# Mutating an antibody Fv against Fumarase D

Target, Fumarase D from Enterobacterales: MQGVDSAYQEACRMIGECYLMLSEGHEGVSRYRIVTWLERVQEEAVDSNSKQNDVLQLAIQCLKKW

Starting Fv, with heavy (HC) and light (LC) chains each numbered sequentially: VH: QVQLVQSGAEVKKPGASVKVSCKASGYGFIFYADHWVRQAPGQGLEWMGYINNYTLKPKYNEKFKGKATMTSDTSASTAYMELSSLRSDDTAVYYCARARVLNPSLLLYWGQGTTVTVSS VL: DIVMTQSPSTLSASVGDRVTITCKASQSISNKLAWYQQKPGKAPKLLISDATTLQSGVPSRFSGSGSGTEFTLTISSLQPDDFATYFCQQTYSTTVTFGQGTKLEIK

Modelled complex:
């Protein structure tokens, strides 16, 4: 079943990949840093009416509940 | 560490096409823009364009519009540059170089280069 | 496009010398300038970002200065490993442009 589970898996992968990318940059990594980075990507690097934005929004929402 | 590994050297005749690949070993592929920069023998660096690895939208140097095609494959963590209608003055080393999408012009990591030789 | 002009095109120097390479932009680019080092047969390597910020692993004898339209790369005491070609690049625009390069040679 692809629906909700697939979108959640994509969001979790995105969070993990953001964590690893930031870690390679000699920067401290925190939930706040990942949220801030993803929000800036949403604002600066993707179209607001896109699948990419929807996955970003899900990842941000998941992190904020945490 | 991010490592960018490019495909091997190519020898082509005028009029042919070439497709160079650039595979990343790290994570976070979708958070990078991958640039292509060429260097003719004894010359400086010439920027060709980049691709955003998440949106898959390229931006080209005007000189290369219609000649270069930049794509990327998120599932393979690989960016591609195809150059068509090759001429002898396309002989150069072609580098991929990687920027974070939030600082898209700062070329943090570079591939080893791919030599493309165009001769009759 | 933002034109980047380096001087000199070739610089001859001896080990231990202090050398300075200049880069001029055709318009203000704030502090958005990068410096790269390229050795023969190798890819460029990022040395400095934002005019003055030394990248990790780059020796402290390298420094950058400038803002607006004029920038310099300085090597305070030249070492044998420093003989290479140096490029400036503006990071202000997403239309990337490089200086033409400065070849640093042994005198």
């Amino acid at each position: 079943m692809q629906g909700v589970d697939s979108a959640y898996q994509e969001a979790c992968r995105m969070i993990g990949e953001c964590y690893l990318m930031l870690s390679e940059g000699h920067e401290g990594v925190s939930r706040y840093r990942i949220v801030t980075w993803l929000e800036r990507v949403q604002e600066e690097a993707v179209d607001s009416n896109s699948k990419q934005n929807d996955v970003l929004q899900l990842a941000i929402q998941c992190l904020k509940k945490w | 560490q991010v490592q960018l590994v490019q495909s091997g050297a190519e020898v082509k005749k005028p009029g042919a096409s070439v497709k160079v690949s650039c595979k990343a070993s790290g994570y976070g592929f979708i958070f990078y823009a991958d640039h292509w920069v060429r260097q003719a023998p004894g010359q400086g660096l010439e920027w060709m364009g980049y691709i955003n690895n998440y949106t898959l939208k390229p931006k080209y140097n005007e000189k290369f519009k219609g000649k270069a095609t930049m794509t990327s494959d998120t599932s393979a963590s690989t960016a591609y540059m195809e150059l068509s209608s090759l001429r002898s003055d396309d002989t150069a080393v072609y580098y991929c170089a990687r920027a974070r999408v939030l600082n898209p012009s700062l070329l943090l990591y570079w591939g080893q280069g791919t030599t493309v030789t165009v001769s009759s | 496009d933002i034109v980047m002009t380096q001087s000199p095109s070739t610089l001859s120097a001896s080990v231990g010398d202090r050398v300075t390479i200049t880069c001029k932009a055709s318009q203000s680019i704030s502090n958005k300038l990068a410096w790269y080092q390229q050795k023969p047969g190798k890819a460029p390597k990022l040395l400095i970002s934002d005019a003055t910020t030394l990248q990790s692993g780059v020796p402290s004898r390298f420094s950058g200065s400038g803002s607006g339209t004029e920038f310099t790369l300085t090597i305070s005491s030249l070492q044998p490993d420093d003989f290479a070609t140096y490029f400036c690049q503006q990071t202000y625009s997403t239309t990337v442009t490089f200086g033409q390069g400065t070849k640093l040679e042994i005198k």

All structures and binding outcomes here were predicted, with no experimental measurements behind them.

## HC isoleucine 30 to leucine

Following HC isoleucine 30 to leucine, the binder was predicted to hold the target about as tightly as the starting design. In CDR-H1, Ile30 had only grazed target Met14 and Glu17, whereas leucine packed against Met14. The neighboring HC backbone also gained hydrogen bonds to target Glu17 and Glu24. These extra contacts brought no clear benefit, and the starting design remained the template for further mutation.

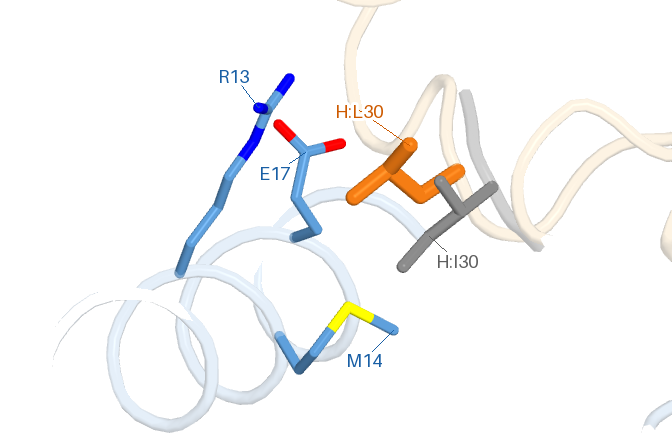
HC isoleucine 30 (gray) to leucine (orange), beside target Arg13, Met14 and Glu17 (blue). Here and below, any dashes link polar atoms that lie close in one sampled model; the text goes by what most predictions agree on, which may be fewer bonds.

## HC tyrosine 54 to phenylalanine

Were the binder to take on HC tyrosine 54 to phenylalanine, the prediction indicated, binding would improve. This CDR-H2 tyrosine had rested against target Met14, Val46, Gln52 and Leu56, hydrogen bonding with Gln52. Phenylalanine gave up those bonds and settled against target Val41, Ala45, Gln52 and Leu56. Elsewhere, HC Ile30 reached target Gln52, and HC Asn52 lost its hydrogen bond to target Ala45. This largely nonpolar patch probably suited a ring with no hydroxyl to strip of water. The variant became the template.

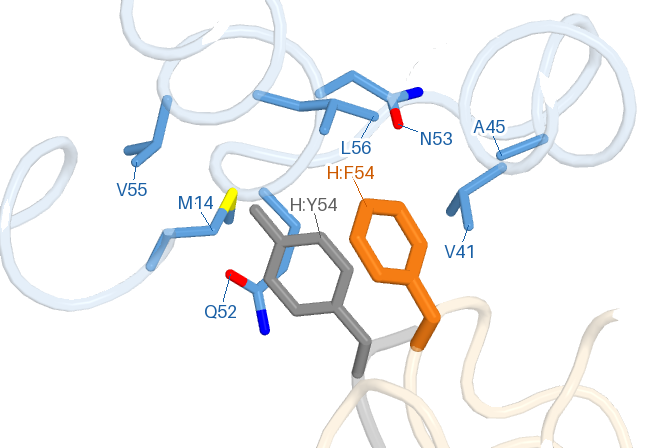
HC tyrosine 54 to phenylalanine, among target Val41, Ala45, Gln52 and Leu56.

## HC asparagine 103 to aspartate

Evaluated HC asparagine 103 to aspartate. Its modelled binding was about as strong as the template's. Neither residue at this CDR-H3 position made lasting contact with the target, so the added charge apparently had little to attract or repel. The template was kept.

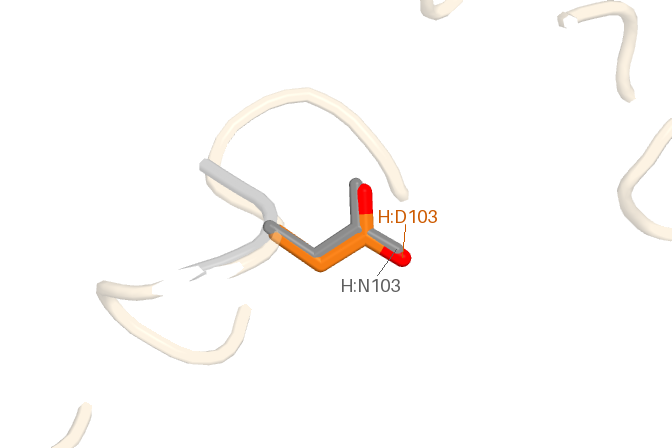
HC asparagine 103 to aspartate, with no target residue near enough to draw.

## HC phenylalanine 29 to tyrosine, arginine 100 to lysine and leucine 102 to phenylalanine

Applied to the template, these three mutations strongly disfavored predicted binding. In CDR-H3, Lys100 kept the salt bridge to target Glu27 and the contact with Trp37, but lost arginine's hydrogen bond to the Met21 backbone and its packing against Met21 and Leu22. HC Phe102 traded target Val41 and Glu44 for Thr36, while HC position 29 stayed peripheral. HC Phe31 also slipped off target Met14 and Glu17. The salt bridge apparently could not offset these losses, though no single mutation could be blamed. The template stood.

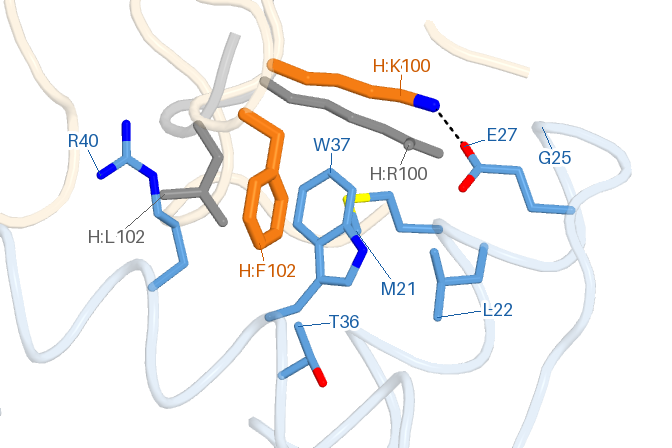
HC arginine 100 to lysine and leucine 102 to phenylalanine, near target Met21, Glu27, Trp37 and Arg40.

## HC alanine 99 to serine and arginine 100 to methionine, LC threonine 52 to serine

Checked this trio in silico; it looked like a downgrade in predicted binding. HC Met100 still lay against target Met21 and Trp37, but could supply neither a charge for Glu27 nor a hydrogen bond to the Met21 backbone. Both serine positions lacked steady target contact before and after. The missing polar bonds were a plausible cause, and the variant was dropped.

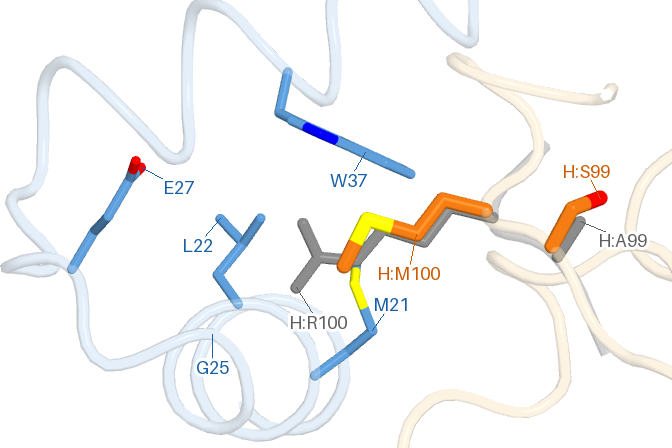
HC arginine 100 to methionine and alanine 99 to serine, with target Met21, Glu27 and Trp37.

## HC glycine 28 to glutamate, phenylalanine 54 to tyrosine and arginine 100 to alanine

Following these mutations, the binder was expected to hold the target far less tightly. No reliable bound structure emerged. HC Gly28 had brushed target Glu17, so glutamate there may have met repulsion. The variant also restored the less favored tyrosine and removed the arginine that paired with target Glu27. These effects could not be separated, and the template was unchanged.

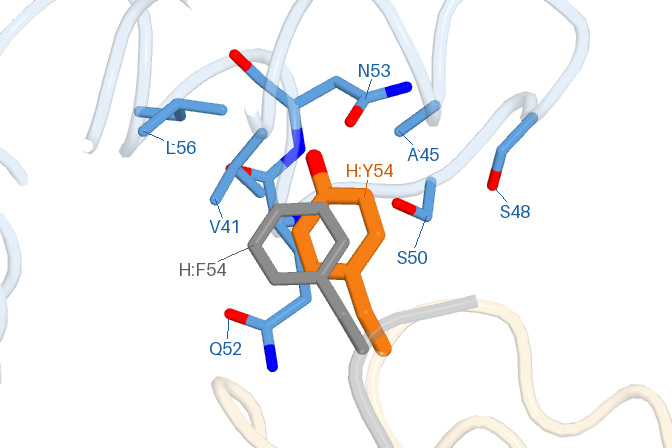
HC phenylalanine 54 to tyrosine, laid onto the template's pose near target Val41, Ala45, Gln52 and Leu56.

## HC phenylalanine 31 to glycine, lysine 57 to arginine and arginine 100 to methionine

Were the binder to adopt this set, the computed result would be a large loss of binding. The variant could not be placed confidently. In the template, HC Phe31 had nestled among target Met14, Glu17, Cys18, Met21, Trp37 and Leu38, while HC Lys57 only skimmed target Asp47. Glycine presumably emptied that mostly hydrophobic pocket, compounding the loss of HC Arg100. Nothing was carried forward.

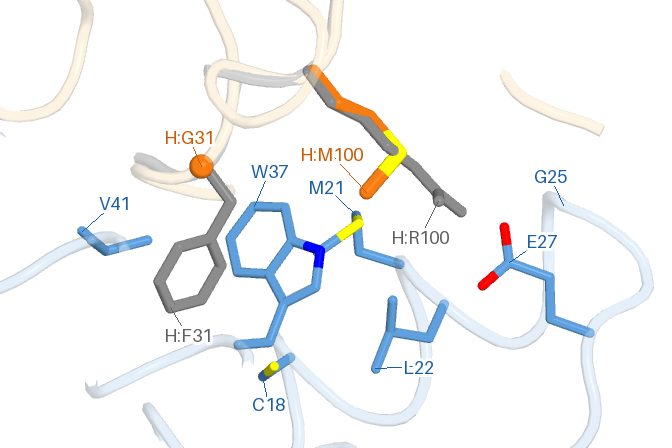
HC phenylalanine 31 to glycine and arginine 100 to methionine, overlaid on the template's pose with target Cys18, Met21, Glu27 and Trp37.

## HC arginine 100 to proline

Evaluated HC arginine 100 to proline. This binder was predicted to bind far more weakly than the template, and its position on the target was uncertain. Proline could not reproduce arginine's bonds to target Glu27 and the Met21 backbone, and its ring may also have distorted CDR-H3. That added strain would fit the smaller loss in the earlier variant pairing HC Met100 with two serines. The template was retained.

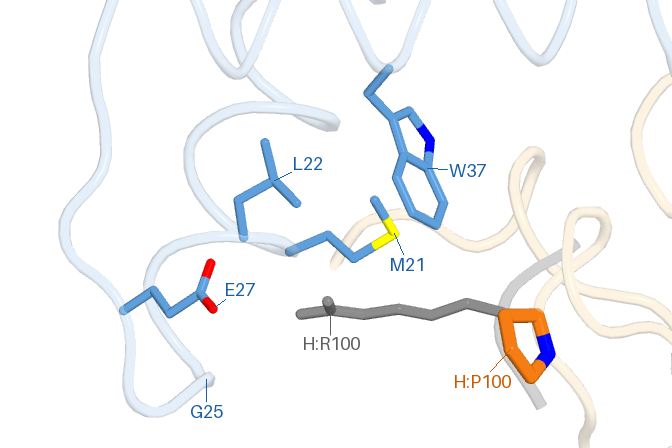
HC arginine 100 to proline, beside target Met21, Leu22, Glu27 and Trp37.

## HC tyrosine 27 to leucine, arginine 100 to glutamine and leucine 102 to phenylalanine

Applied to the template, this combination sharply disfavored modelled binding and left no dependable pose. HC Tyr27 had leaned on target Leu20, and HC Leu102 on target Trp37, Arg40, Val41 and Glu44. Reshaping both may have spoiled the fit, and neutral glutamine could not replace the arginine's salt bridge. The variant was set aside.

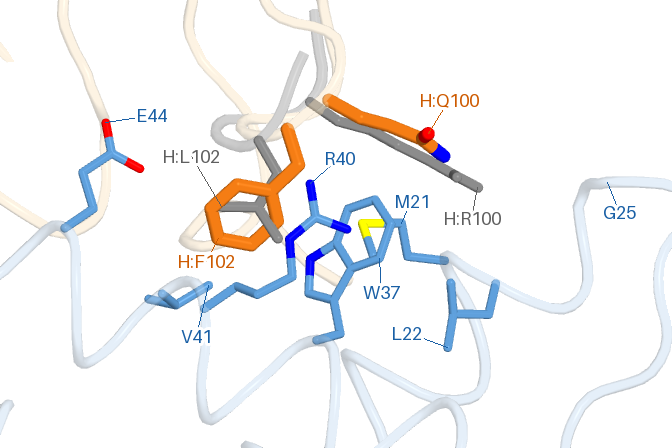
HC leucine 102 to phenylalanine and arginine 100 to glutamine, with target Met21, Trp37, Arg40 and Glu44.

## HC proline 58 to threonine and alanine 99 to serine, LC asparagine 31 to serine

Checked these three in silico; predicted binding looked like a step down. None of the positions steadily touched the target, before or after. HC Ile30 left target Gln52, and the HC Tyr27 backbone gained a hydrogen bond to target Glu24, but the contacts did not clearly explain the decline. The template stayed.

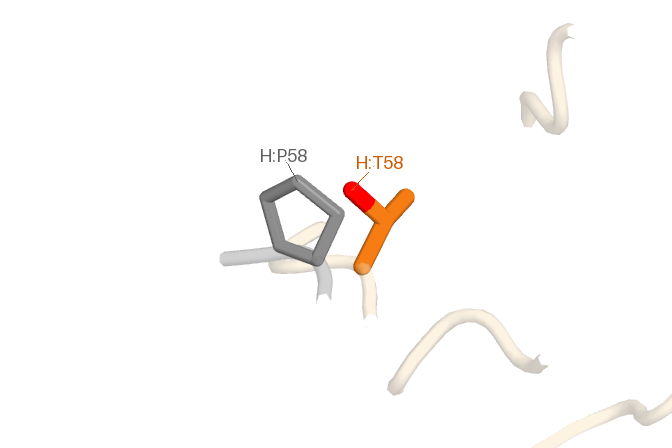
HC proline 58 to threonine, with no target residue within drawing distance.

## HC phenylalanine 54 to histidine

Following HC phenylalanine 54 to histidine, the binder was predicted to grip the target much less tightly. Histidine kept target Gln52 and Leu56 but exchanged Val41 and Ala45 for Val46, and its backbone hydrogen bonded to Gln52. Neighboring HC Thr55 also lost target Ala45. Together with the tyrosine result, this suggested that nonpolar packing mattered more here than hydrogen bonding. The template kept phenylalanine.

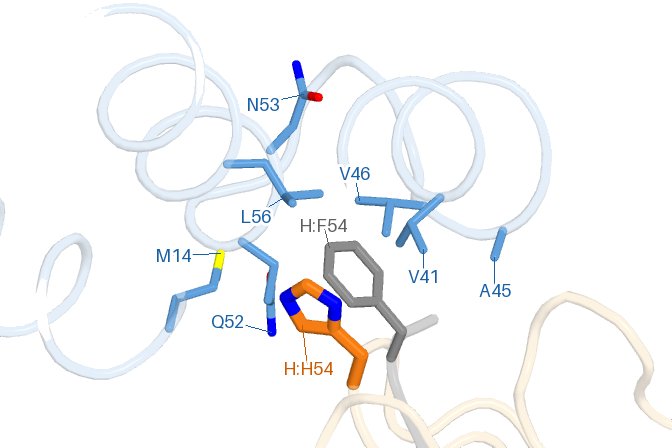
HC phenylalanine 54 to histidine, among target Val41, Ala45, Val46, Gln52 and Leu56.

## HC leucine 56 to glycine, arginine 100 to methionine and serine 105 to glycine

Were the binder to take on these mutations, the expected result would be a loss of binding. HC Met100 again touched target Met21 and Trp37 without arginine's salt bridge or hydrogen bond. HC positions 56 and 105 made no persistent contact in either form, although glycines might have loosened their loops. The recurring loss of polar bonds seemed the likelier cause, and the template was kept.

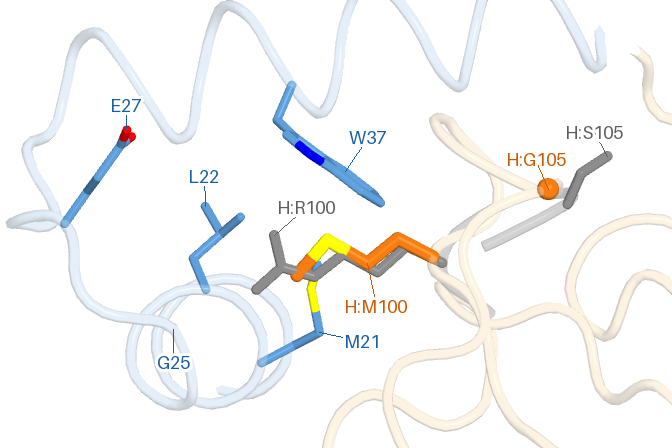
HC arginine 100 to methionine and serine 105 to glycine, with target Met21, Glu27 and Trp37.

## HC glycine 28 to leucine and tyrosine 109 to histidine, LC threonine 52 to serine

Evaluated the three together. This binder was predicted to bind more strongly than the template. Where glycine had offered no side chain, HC Leu28 covered target Leu20, Met21 and Glu24 along a helix. HC His109 hydrogen bonded to target Glu24, which tyrosine had scarcely reached, while LC position 52 remained out of steady contact.

HC Ile30 gained packing and a backbone hydrogen bond with target Glu17, although HC Phe31 lost target Met21 and HC Arg100 lost target Trp37. The added hydrophobic coverage and hydrogen bonds plausibly helped, but no mutation was tested alone. All three entered the new template.

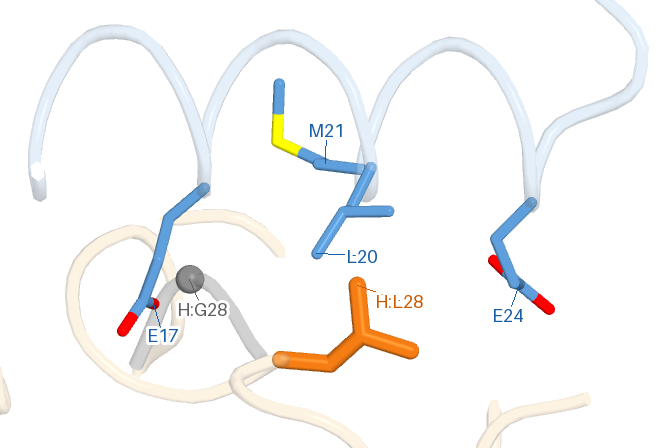
HC glycine 28 to leucine, beside target Glu17, Leu20, Met21 and Glu24.

## HC isoleucine 30 to lysine, phenylalanine 31 to aspartate and leucine 102 to arginine

Applied to the new template, these mutations heavily disfavored computed binding, and no trustworthy complex emerged. Each replaced a well-packed nonpolar side chain with a charged one. In the template's arrangement, HC Asp31 would have entered the hydrophobic pocket, with HC Lys30 near target Arg13 and HC Arg102 near target Arg40. Charge burial and repulsion were both possible causes. The variant was discarded.

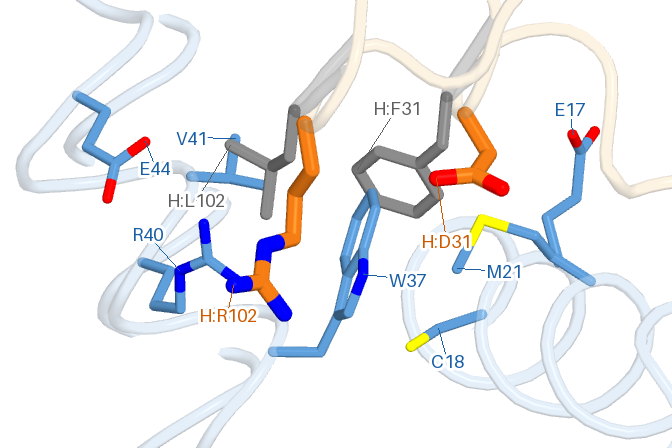
HC phenylalanine 31 to aspartate and leucine 102 to arginine, laid onto the template's pose with target Glu17, Cys18, Trp37 and Arg40.

## HC isoleucine 30 to valine

Checked HC isoleucine 30 to valine in silico; it looked like a downgrade in predicted affinity. The backbone hydrogen bond to target Glu17 survived, but packing against Arg13, Met14 and Glu17 did not. Farther away, HC Arg100 lost its salt bridge to target Glu27, and HC His109 its bond to target Glu24. Since leucine had been tolerated in the starting design, valine was probably too short. The template kept isoleucine.

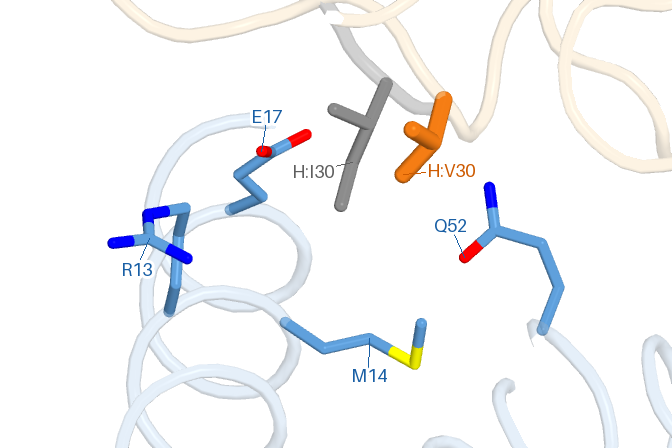
HC isoleucine 30 to valine, near target Arg13, Met14, Glu17 and Gln52.

## HC glycine 26 to methionine, leucine 28 to tyrosine and phenylalanine 31 to lysine

Following these CDR-H1 mutations, the binder was predicted to hold the target far less tightly, and its pose was unresolved. HC Gly26 had made no stable contact. HC Tyr28 may have been too bulky for leucine's place against target Leu20 and Met21, and HC Lys31 probably suited the hydrophobic pocket poorly. Their separate contributions were unknown, and the template stood.

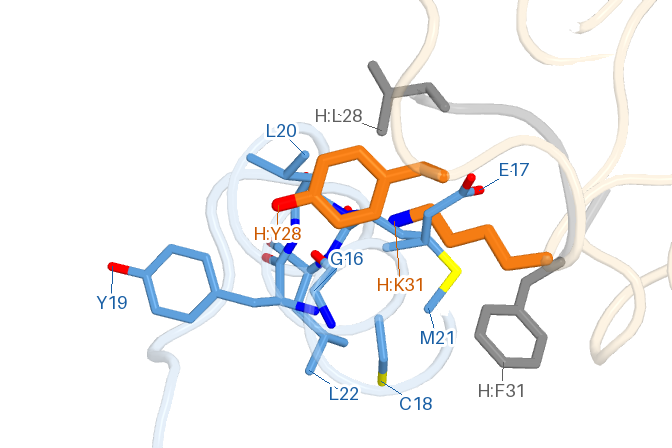
HC phenylalanine 31 to lysine and leucine 28 to tyrosine, overlaid on the template's pose with target Glu17, Cys18, Leu20 and Met21.

## The final design and the target's preferences

The best design carried HC glycine 28 to leucine, tyrosine 54 to phenylalanine and tyrosine 109 to histidine, plus LC threonine 52 to serine. Its predicted binding was far better than the starting design's, with moderate confidence in the modelled interface.

Final sequence: VH: QVQLVQSGAEVKKPGASVKVSCKASGYLFIFYADHWVRQAPGQGLEWMGYINNFTLKPKYNEKFKGKATMTSDTSASTAYMELSSLRSDDTAVYYCARARVLNPSLLLHWGQGTTVTVSS VL: DIVMTQSPSTLSASVGDRVTITCKASQSISNKLAWYQQKPGKAPKLLISDASTLQSGVPSRFSGSGSGTEFTLTISSLQPDDFATYFCQQTYSTTVTFGQGTKLEIK

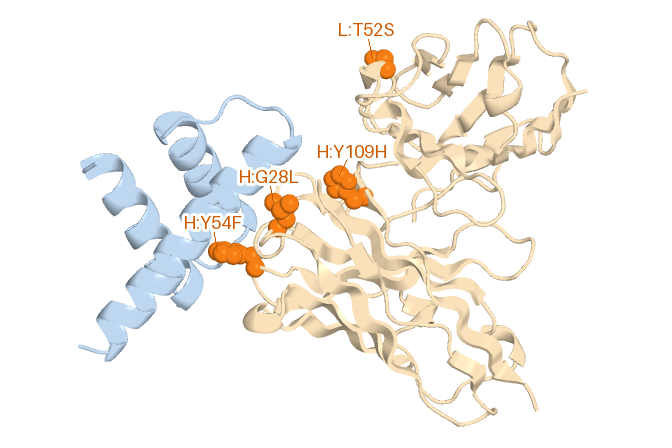
The final complex, with the target pale blue, the binder pale orange and side chains differing from the start as orange spheres.

The predictions favored an HC interface built on nonpolar packing. HC Phe31 filled the pocket around target Cys18, Trp37 and Leu38, and HC Phe54 covered the patch around target Val41 and Leu56. Sizeable aliphatic side chains completed the fit: HC Leu28 against target Leu20 and Met21, HC Ile30 against target Met14, and HC Leu102 against target Trp37 and Val41. Polar partners flanked this core, notably HC Arg100, which engaged both target Glu27 and the Met21 backbone. HC His109 met target Glu24, and HC Lys57 met target Asp47.

The predictions disfavored more polar rings at HC 54, a shorter side chain at HC 30 and proline at HC 100. Combined mutations argued, less directly, against the other replacements of HC Arg100, removing the HC Phe31 ring, enlarging HC Leu102, or putting charges into the nonpolar core.